Client: How does a small binder grip a surface where greasy side chains lie among acidic and polar ones? The target is S-adenosylmethionine decarboxylase from Rhizobiaceae, and I have a 65-residue minibinder.

Target sequence: MGELRSHRLSAVVSAPDEILNASADSLLTLARQAVADAELTTISWAKADFEPQGASIILLLQESHVALHAWPEYGKLTVDIHVCDFNRDNLGRARQVAEALSFADRYPDNRGLWSVQTMRGDGP

Starting binder: EEQVSKESWEKLIDIFEKYNASPTIAKILKRGLEKGRKSKDFVKMVKEIYSGDPKLKKALAKIKV

Here is the predicted structure of the unmutated complex.
Amino acid sequence: MGELRSHRLSAVVSAPDEILNASADSLLTLARQAVADAELTTISWAKADFEPQGASIILLLQESHVALHAWPEYGKLTVDIHVCDFNRDNLGRARQVAEALSFADRYPDNRGLWSVQTMRGDGP
Amino acid sequence: EEQVSKESWEKLIDIFEKYNASPTIAKILKRGLEKGRKSKDFVKMVKEIYSGDPKLKKALAKIKV
Repeated sequence: MGELRSHRLSAVVSAPDEILNASADSLLTLARQAVADAELTTISWAKADFEPQGASIILLLQESHVALHAWPEYGKLTVDIHVCDFNRDNLGRARQVAEALSFADRYPDNRGLWSVQTMRGDGP
Repeated sequence: EEQVSKESWEKLIDIFEKYNASPTIAKILKRGLEKGRKSKDFVKMVKEIYSGDPKLKKALAKIKV
């Protein structure tokens, strides 16, 4: 039956300098691989390199998105993943993307920084 | 869309495991191997980002793209 659901997974995590100082093209390439490996489909993207440093990317997925923002000056990577359950449950796929971009093996405290929210829209 | 050989992708996994350079990258490489996704662009990105590390530079130079 047609229950609308979406899942948002987000965090601001510590990441290695080589990732934080990577170009927007490199961050985009990393995200696209993680998304494809989770069996989510990228439709379009945007990217920006900033002066003097930092980069942002966003992937538009079928009824969803993934965004990354690198803040080298703060040692942080912002990760935002939003998926909708249009014709299947996508929470597991979103969790795979989050794990791939978590850097938790190097920075174990990142595991506690993830917020996971499921939002529902039931009819009357 | 463009892929590298399975041999090149596996060599990249071996490098990251041997030098413990990034468990995150190693996990992504292993997942890509399982899914049959050996993106040439991903290999280029890894070489670009990690060839500044002297421990990895020589080994990464041997990976054919």

Consultant: It has to cover the greasy parts while finding partners for any polar groups it buries. Every structure and binding outcome here is computed, not measured. Each variant is compared with the parent, the best design so far.

Client: Rate G32S: helps, hurts, or neutral?

Consultant: It hurts predicted binding. Gly32, in binder helix 2, only grazes the target's Gln33 and Asp37. Serine adds a hydroxyl, but the variant has no reliable pose to explain the loss.

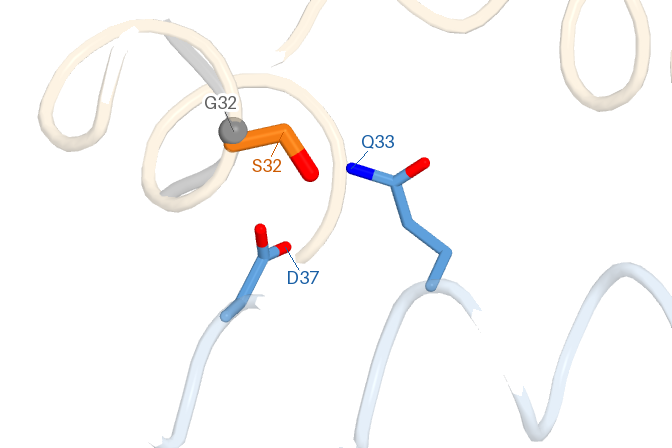
G32S overlaid on the parent's pose near target Gln33 and Asp37, with the old side chain gray, the new one orange and target residues blue. Throughout, dashed lines are the polar contacts of just the one model drawn; some don't hold up in repeat predictions, and the text doesn't count them.

Client: What verdict would you give I49P?

Consultant: Very unfavourable; predicted binding plunges. Ile49, in binder helix 3, rests against target Glu18, Ala22 and Ser26. Proline lacks a backbone NH and probably disrupts the helix; no dependable pose emerges.

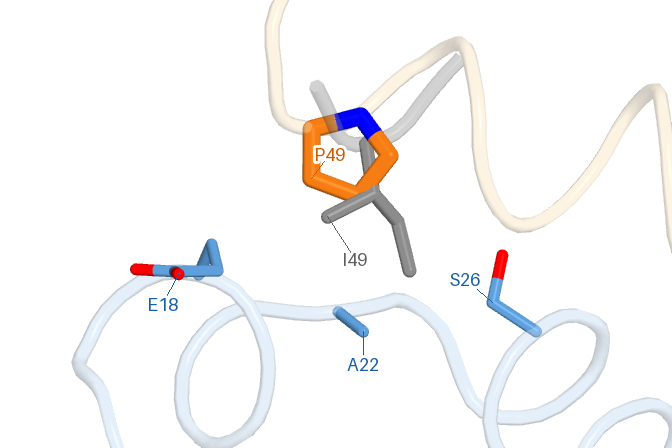
I49P overlaid on the parent's pose near target Glu18, Ala22 and Ser26.

Client: Does K35H improve binding, or is it a liability?

Consultant: It's a predicted liability. Lys35, in binder helix 2, forms a salt bridge with target Glu39. Histidine, shorter and mostly uncharged, probably cannot replace it, though the pose is uncertain.

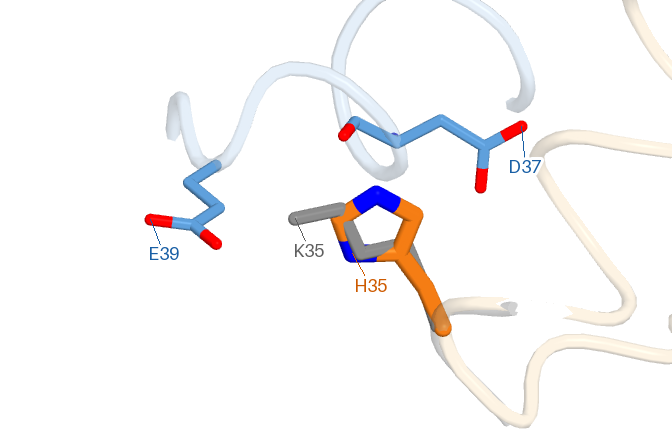
K35H overlaid on the parent's pose near target Asp37 and Glu39.

Client: With R37H, F42G and M45R together, does the binder hold on differently?

Consultant: Yes, it is predicted to lose much of its hold. The binder's loop residue Arg37 hydrogen-bonds to target Gln33 and Ala36, while its helix 3 residues Phe42 and Met45 cover target Thr29 and Leu30. Removing a ring and adding charge there plausibly spoils the packing, but no pose is trustworthy and no single edit can be blamed.

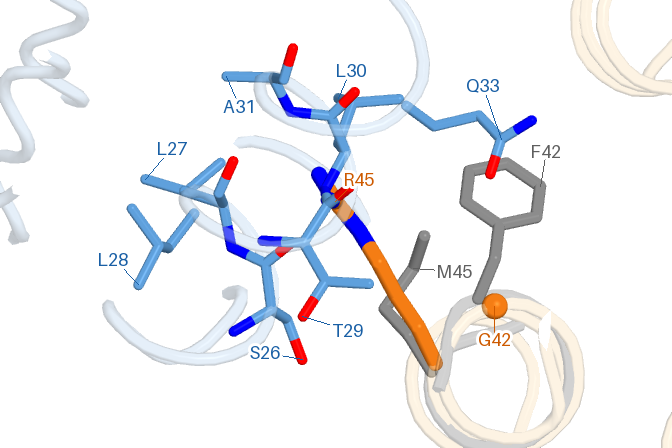
M45R and F42G overlaid on the parent's pose near target Ser26, Thr29, Leu30 and Gln33.

Client: Does F42Y bind less or more avidly than the parent?

Consultant: Less avidly, by prediction. Binder Phe42 lies against target Thr29, Leu30 and Gln33. Tyrosine's hydroxyl may lack room or a partner there; its placement is unresolved.

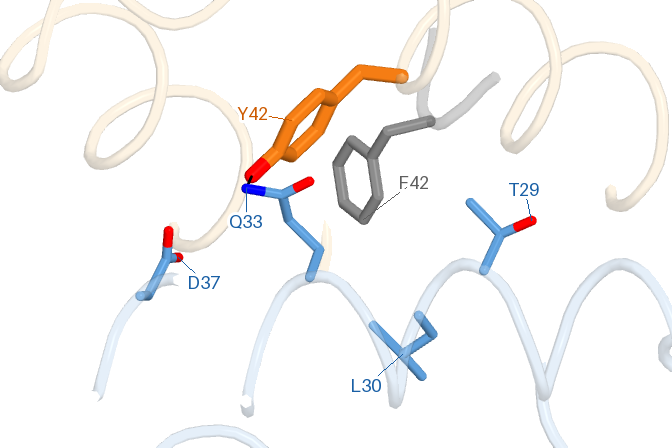
F42Y near target Thr29, Leu30, Gln33 and Asp37.

Client: How do you rate N20D with M45Q and I49F?

Consultant: They hurt predicted binding badly, leaving no credible pose. The binder's loop residue Asn20 has no lasting contact, whereas its Met45 and Ile49 both pack around target Ser26. Added polarity at 45 or bulk at 49 could be responsible.

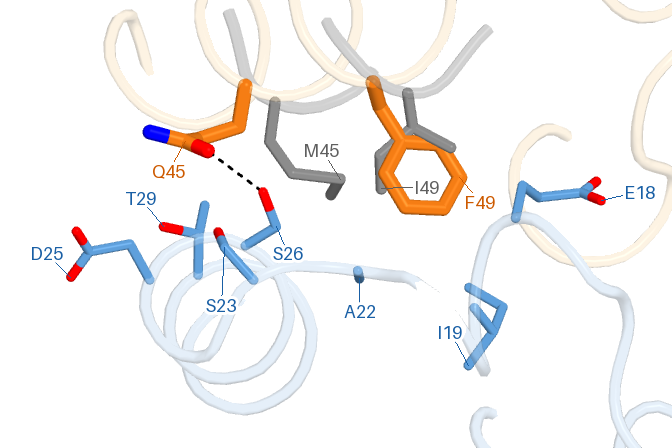
I49F and M45Q near target Glu18, Ala22, Ser26 and Thr29.

Client: Your verdict on P23G?

Consultant: Very favourable; predicted binding rises sharply. Pro23, early in binder helix 2, leans on target Asp105. Glycine hydrogen-bonds to it through the backbone, plausibly using the NH that proline lacks. Binder Thr24 also gains hydrogen bonds to target Asp105 and the Phe103 backbone. Binder Lys27 loses its Asp105 salt bridge and Ile49 some packing, yet this becomes the parent.

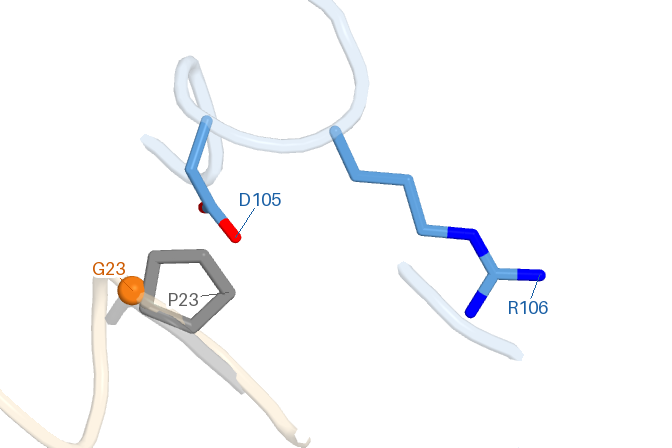
P23G near target Asp105 and Arg106.

Client: On this parent, is G32S an improvement or a liability?

Consultant: It improves predicted binding and is kept. Where glycine scarcely touches, binder Ser32 hydrogen-bonds to target Gln33 and Asp37. Since the same edit hurt earlier, P23G presumably seats the helix so the hydroxyl can reach its partners.

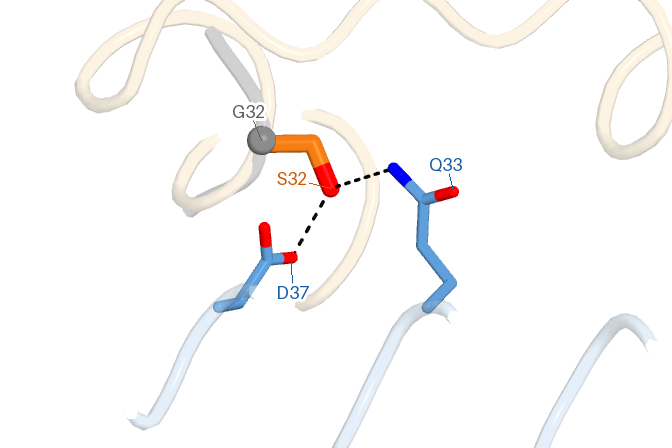
G32S near target Gln33 and Asp37.

Client: If we swap in E1A, A21G and E48T, does the hold change?

Consultant: Yes, the modelled hold is far weaker. Binder position 1 loses a glancing contact with target Gln33, and loop position 21 gains faint ones with target Pro16 and Arg106. In helix 3, Glu48's hydrogen bond to target Ser26 disappears. Threonine may be too short, though the edits aren't separated.

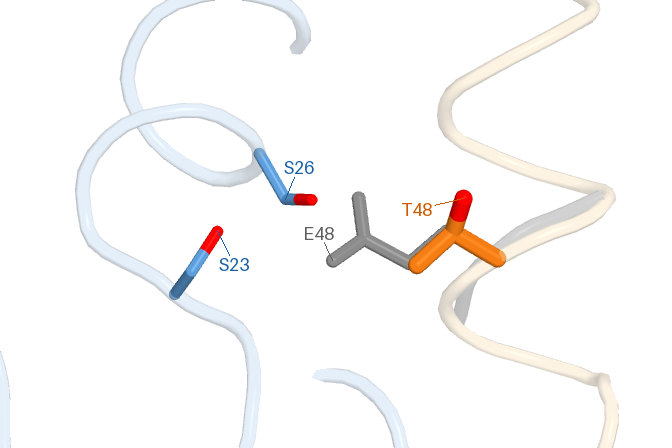
E48T near target Ser23 and Ser26.

Client: Do K27G, I28L and E48M together bind less or more avidly?

Consultant: Far less avidly, the prediction says, with no settled pose. In the parent's helix 2, Lys27 pairs with target Glu99 and Ile28 packs against target Ala100. Glycine cannot keep that salt bridge, leucine changes the shape, and methionine is a poor partner for target Ser26. Any could contribute.

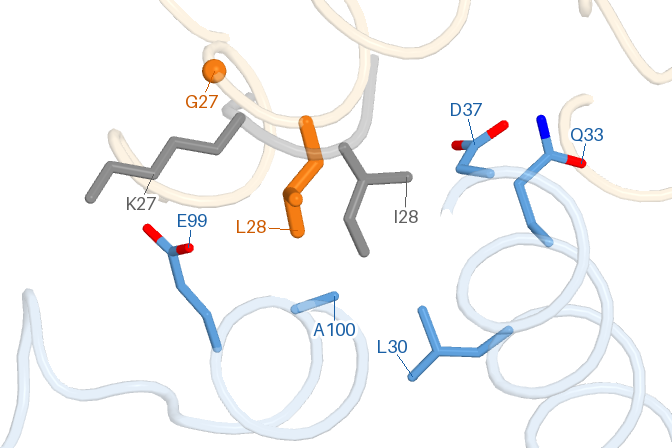
I28L and K27G overlaid on the parent's pose near target Gln33, Glu99 and Ala100.

Client: Rate I28K, M45S and E48D as a set.

Consultant: They hurt greatly in the prediction, and the docking is uncertain. The binder gets a charge where it meets target Ala100, less cover for Leu30 and a shorter reach toward Ser26. Their individual costs are unknown.

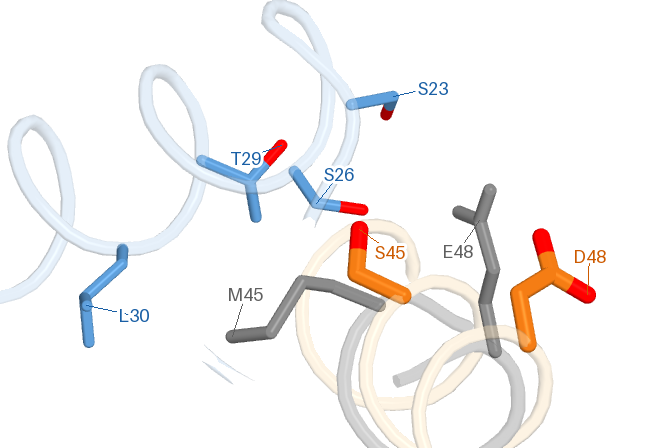
M45S and E48D overlaid on the parent's pose near target Ser26, Thr29 and Leu30.

Client: What's the verdict on E1N, S22N and K38R?

Consultant: Favourable; predicted binding goes up, and all three enter the parent. The binder's loop residue Ser22 just brushes target Asp105, whereas Asn22 hydrogen-bonds to target Glu18 and packs against Phe103. Binder Arg37 gains a salt bridge to target Glu39, and Thr24 and Ile49 gain packing. Binder Asn1 and Arg38 make no stable contact, so S22N is the likeliest contributor, though it isn't isolated.

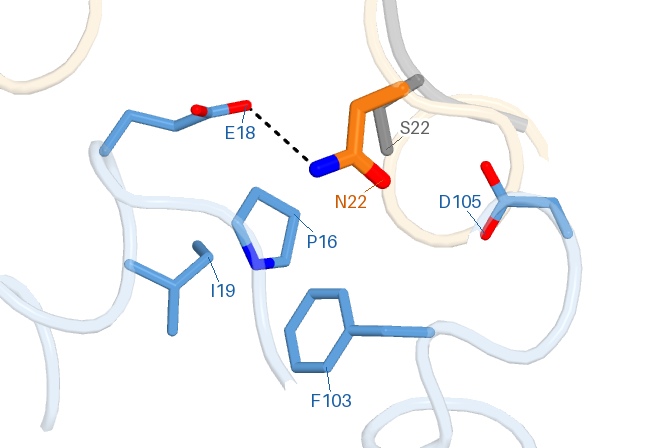
S22N near target Glu18, Phe103 and Asp105.

Client: Is N22Y an improvement or a liability?

Consultant: A severe predicted liability. Binder Tyr22 keeps neither of asparagine's contacts, and the pose moves, breaking the links from binder Arg37 to target Glu39 and the Tyr50 hydrogen bond to target Glu18. The ring is probably too bulky.

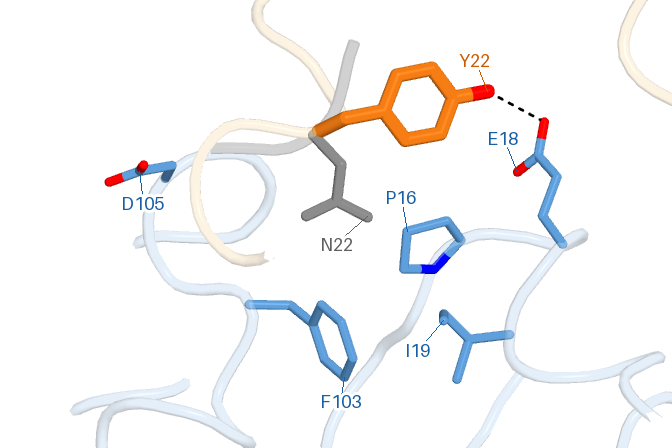
N22Y near target Glu18, Phe103 and Asp105.

Client: Does I49M change the hold?

Consultant: Yes, it is expected to loosen. Binder Met49 still meets target Glu18 and adds Ile19, but binder Thr24 loses its packing on target Ala100 and Arg37 its bridge to Glu39. The longer chain may nudge the whole binder.

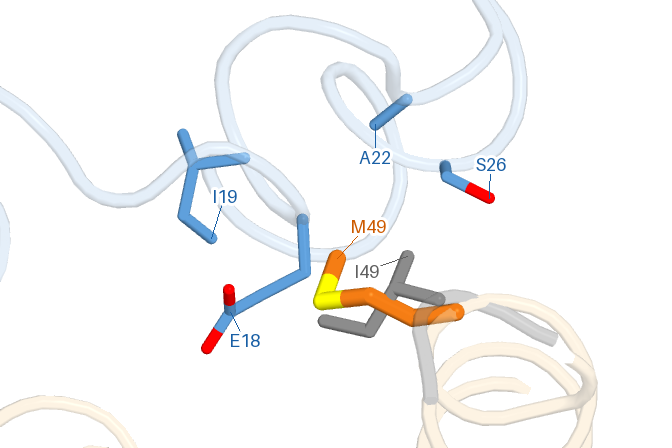
I49M near target Glu18, Ile19, Ala22 and Ser26.

Client: Is F42L less or more avid than the parent?

Consultant: Far less avid, as modelled. Binder Leu42 touches target Gln33 but misses Thr29 and Leu30, and binder Asn22 loses its hydrogen bond to target Glu18. New packing by binder Ile28 and Ile49 doesn't compensate. The patch seems to need the ring's breadth.

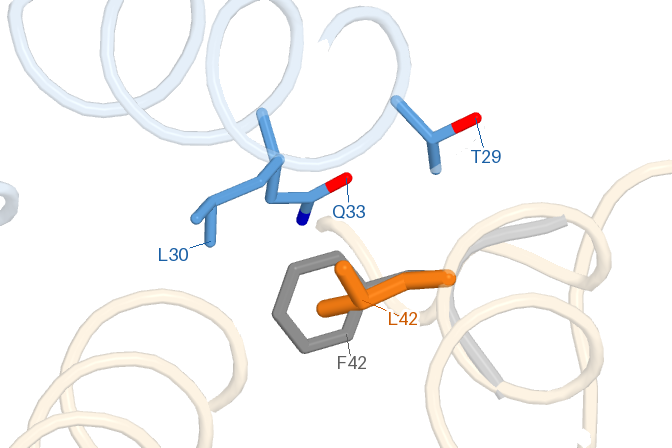
F42L near target Thr29, Leu30 and Gln33.

Client: Does N22D help or hurt?

Consultant: It hurts predicted binding. Binder Asp22 leaves target Glu18 and Phe103 for Pro16 and Arg106. Binder Gly23 and Thr24 lose their hydrogen bonds to target Asp105 and Phe103 respectively, although Lys27 regains its Asp105 bridge. Aspartate lacks asparagine's donor group and is probably repelled by the nearby acids.

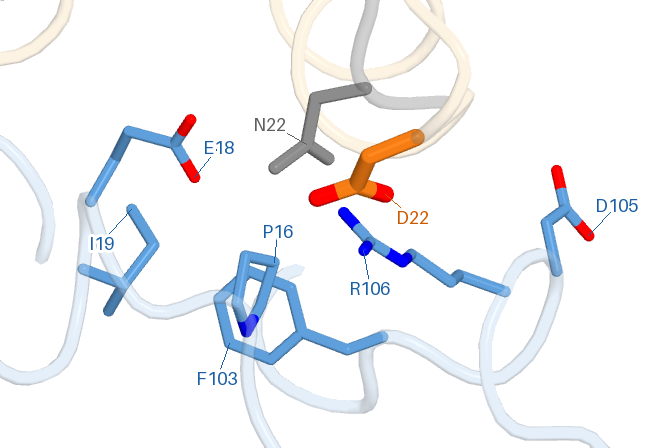
N22D near target Pro16, Glu18, Phe103, Asp105 and Arg106.

Client: Your verdict on G23A with E48V and I49V?

Consultant: Very unfavourable; predicted binding collapses, with no convincing pose. Alanine might crowd target Asp105, while the valines cannot hydrogen-bond to target Ser26 and offer less packing against Glu18. The blame can't be divided.

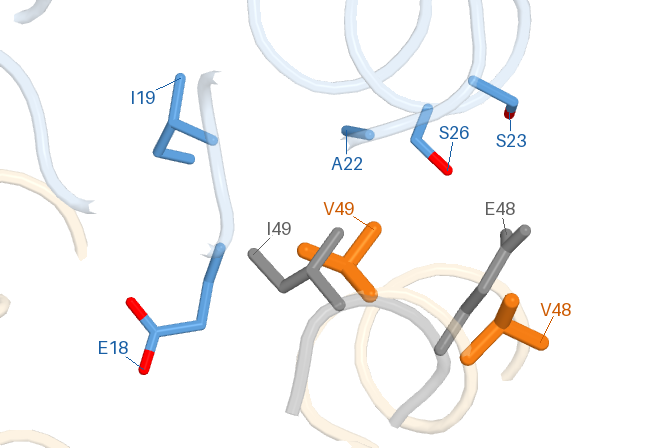
I49V and E48V near target Glu18, Ala22 and Ser26.

Client: Which design comes out best?

Consultant: The one carrying E1N, S22N, P23G, G32S and K38R. Its modelled interface is confident and its predicted binding far better than the start's.

Final binder: NEQVSKESWEKLIDIFEKYNANGTIAKILKRSLEKGRRSKDFVKMVKEIYSGDPKLKKALAKIKV

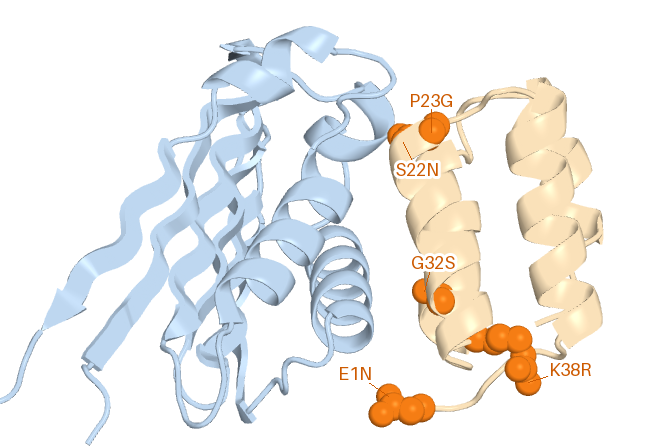
The final complex, with the target pale blue, the binder pale orange and side chains that differ from the start as orange spheres.

Client: So what does this target want?

Consultant: The predictions favor a hydrophobic centre, with binder Phe42 and Met45 over target Thr29 and Leu30, flanked by Ile28 on target Ala100 and Ile49 on Glu18. Around it they favor hydrogen-bond donors facing the target's acids: binder Asn22 and Tyr50 for Glu18, Gly23 and Thr24 for Asp105, and, once Gly23 is present, Ser32 for Gln33 and Asp37. Binder Lys27, Lys35 and Arg37 supply positive charge for target Glu99, Glu39 and Asp37, while binder Glu48 reaches target Ser26. Support for binder positions 27, 28, 37, 45 and 48 comes only from contacts and combined edits, and for 24 and 50 from contacts alone.

The predictions argue against proline at binder position 23 or 49, methionine at 49, histidine at 35, an acid or bulky ring at 22, and either shrinking Phe42 or giving it a hydroxyl.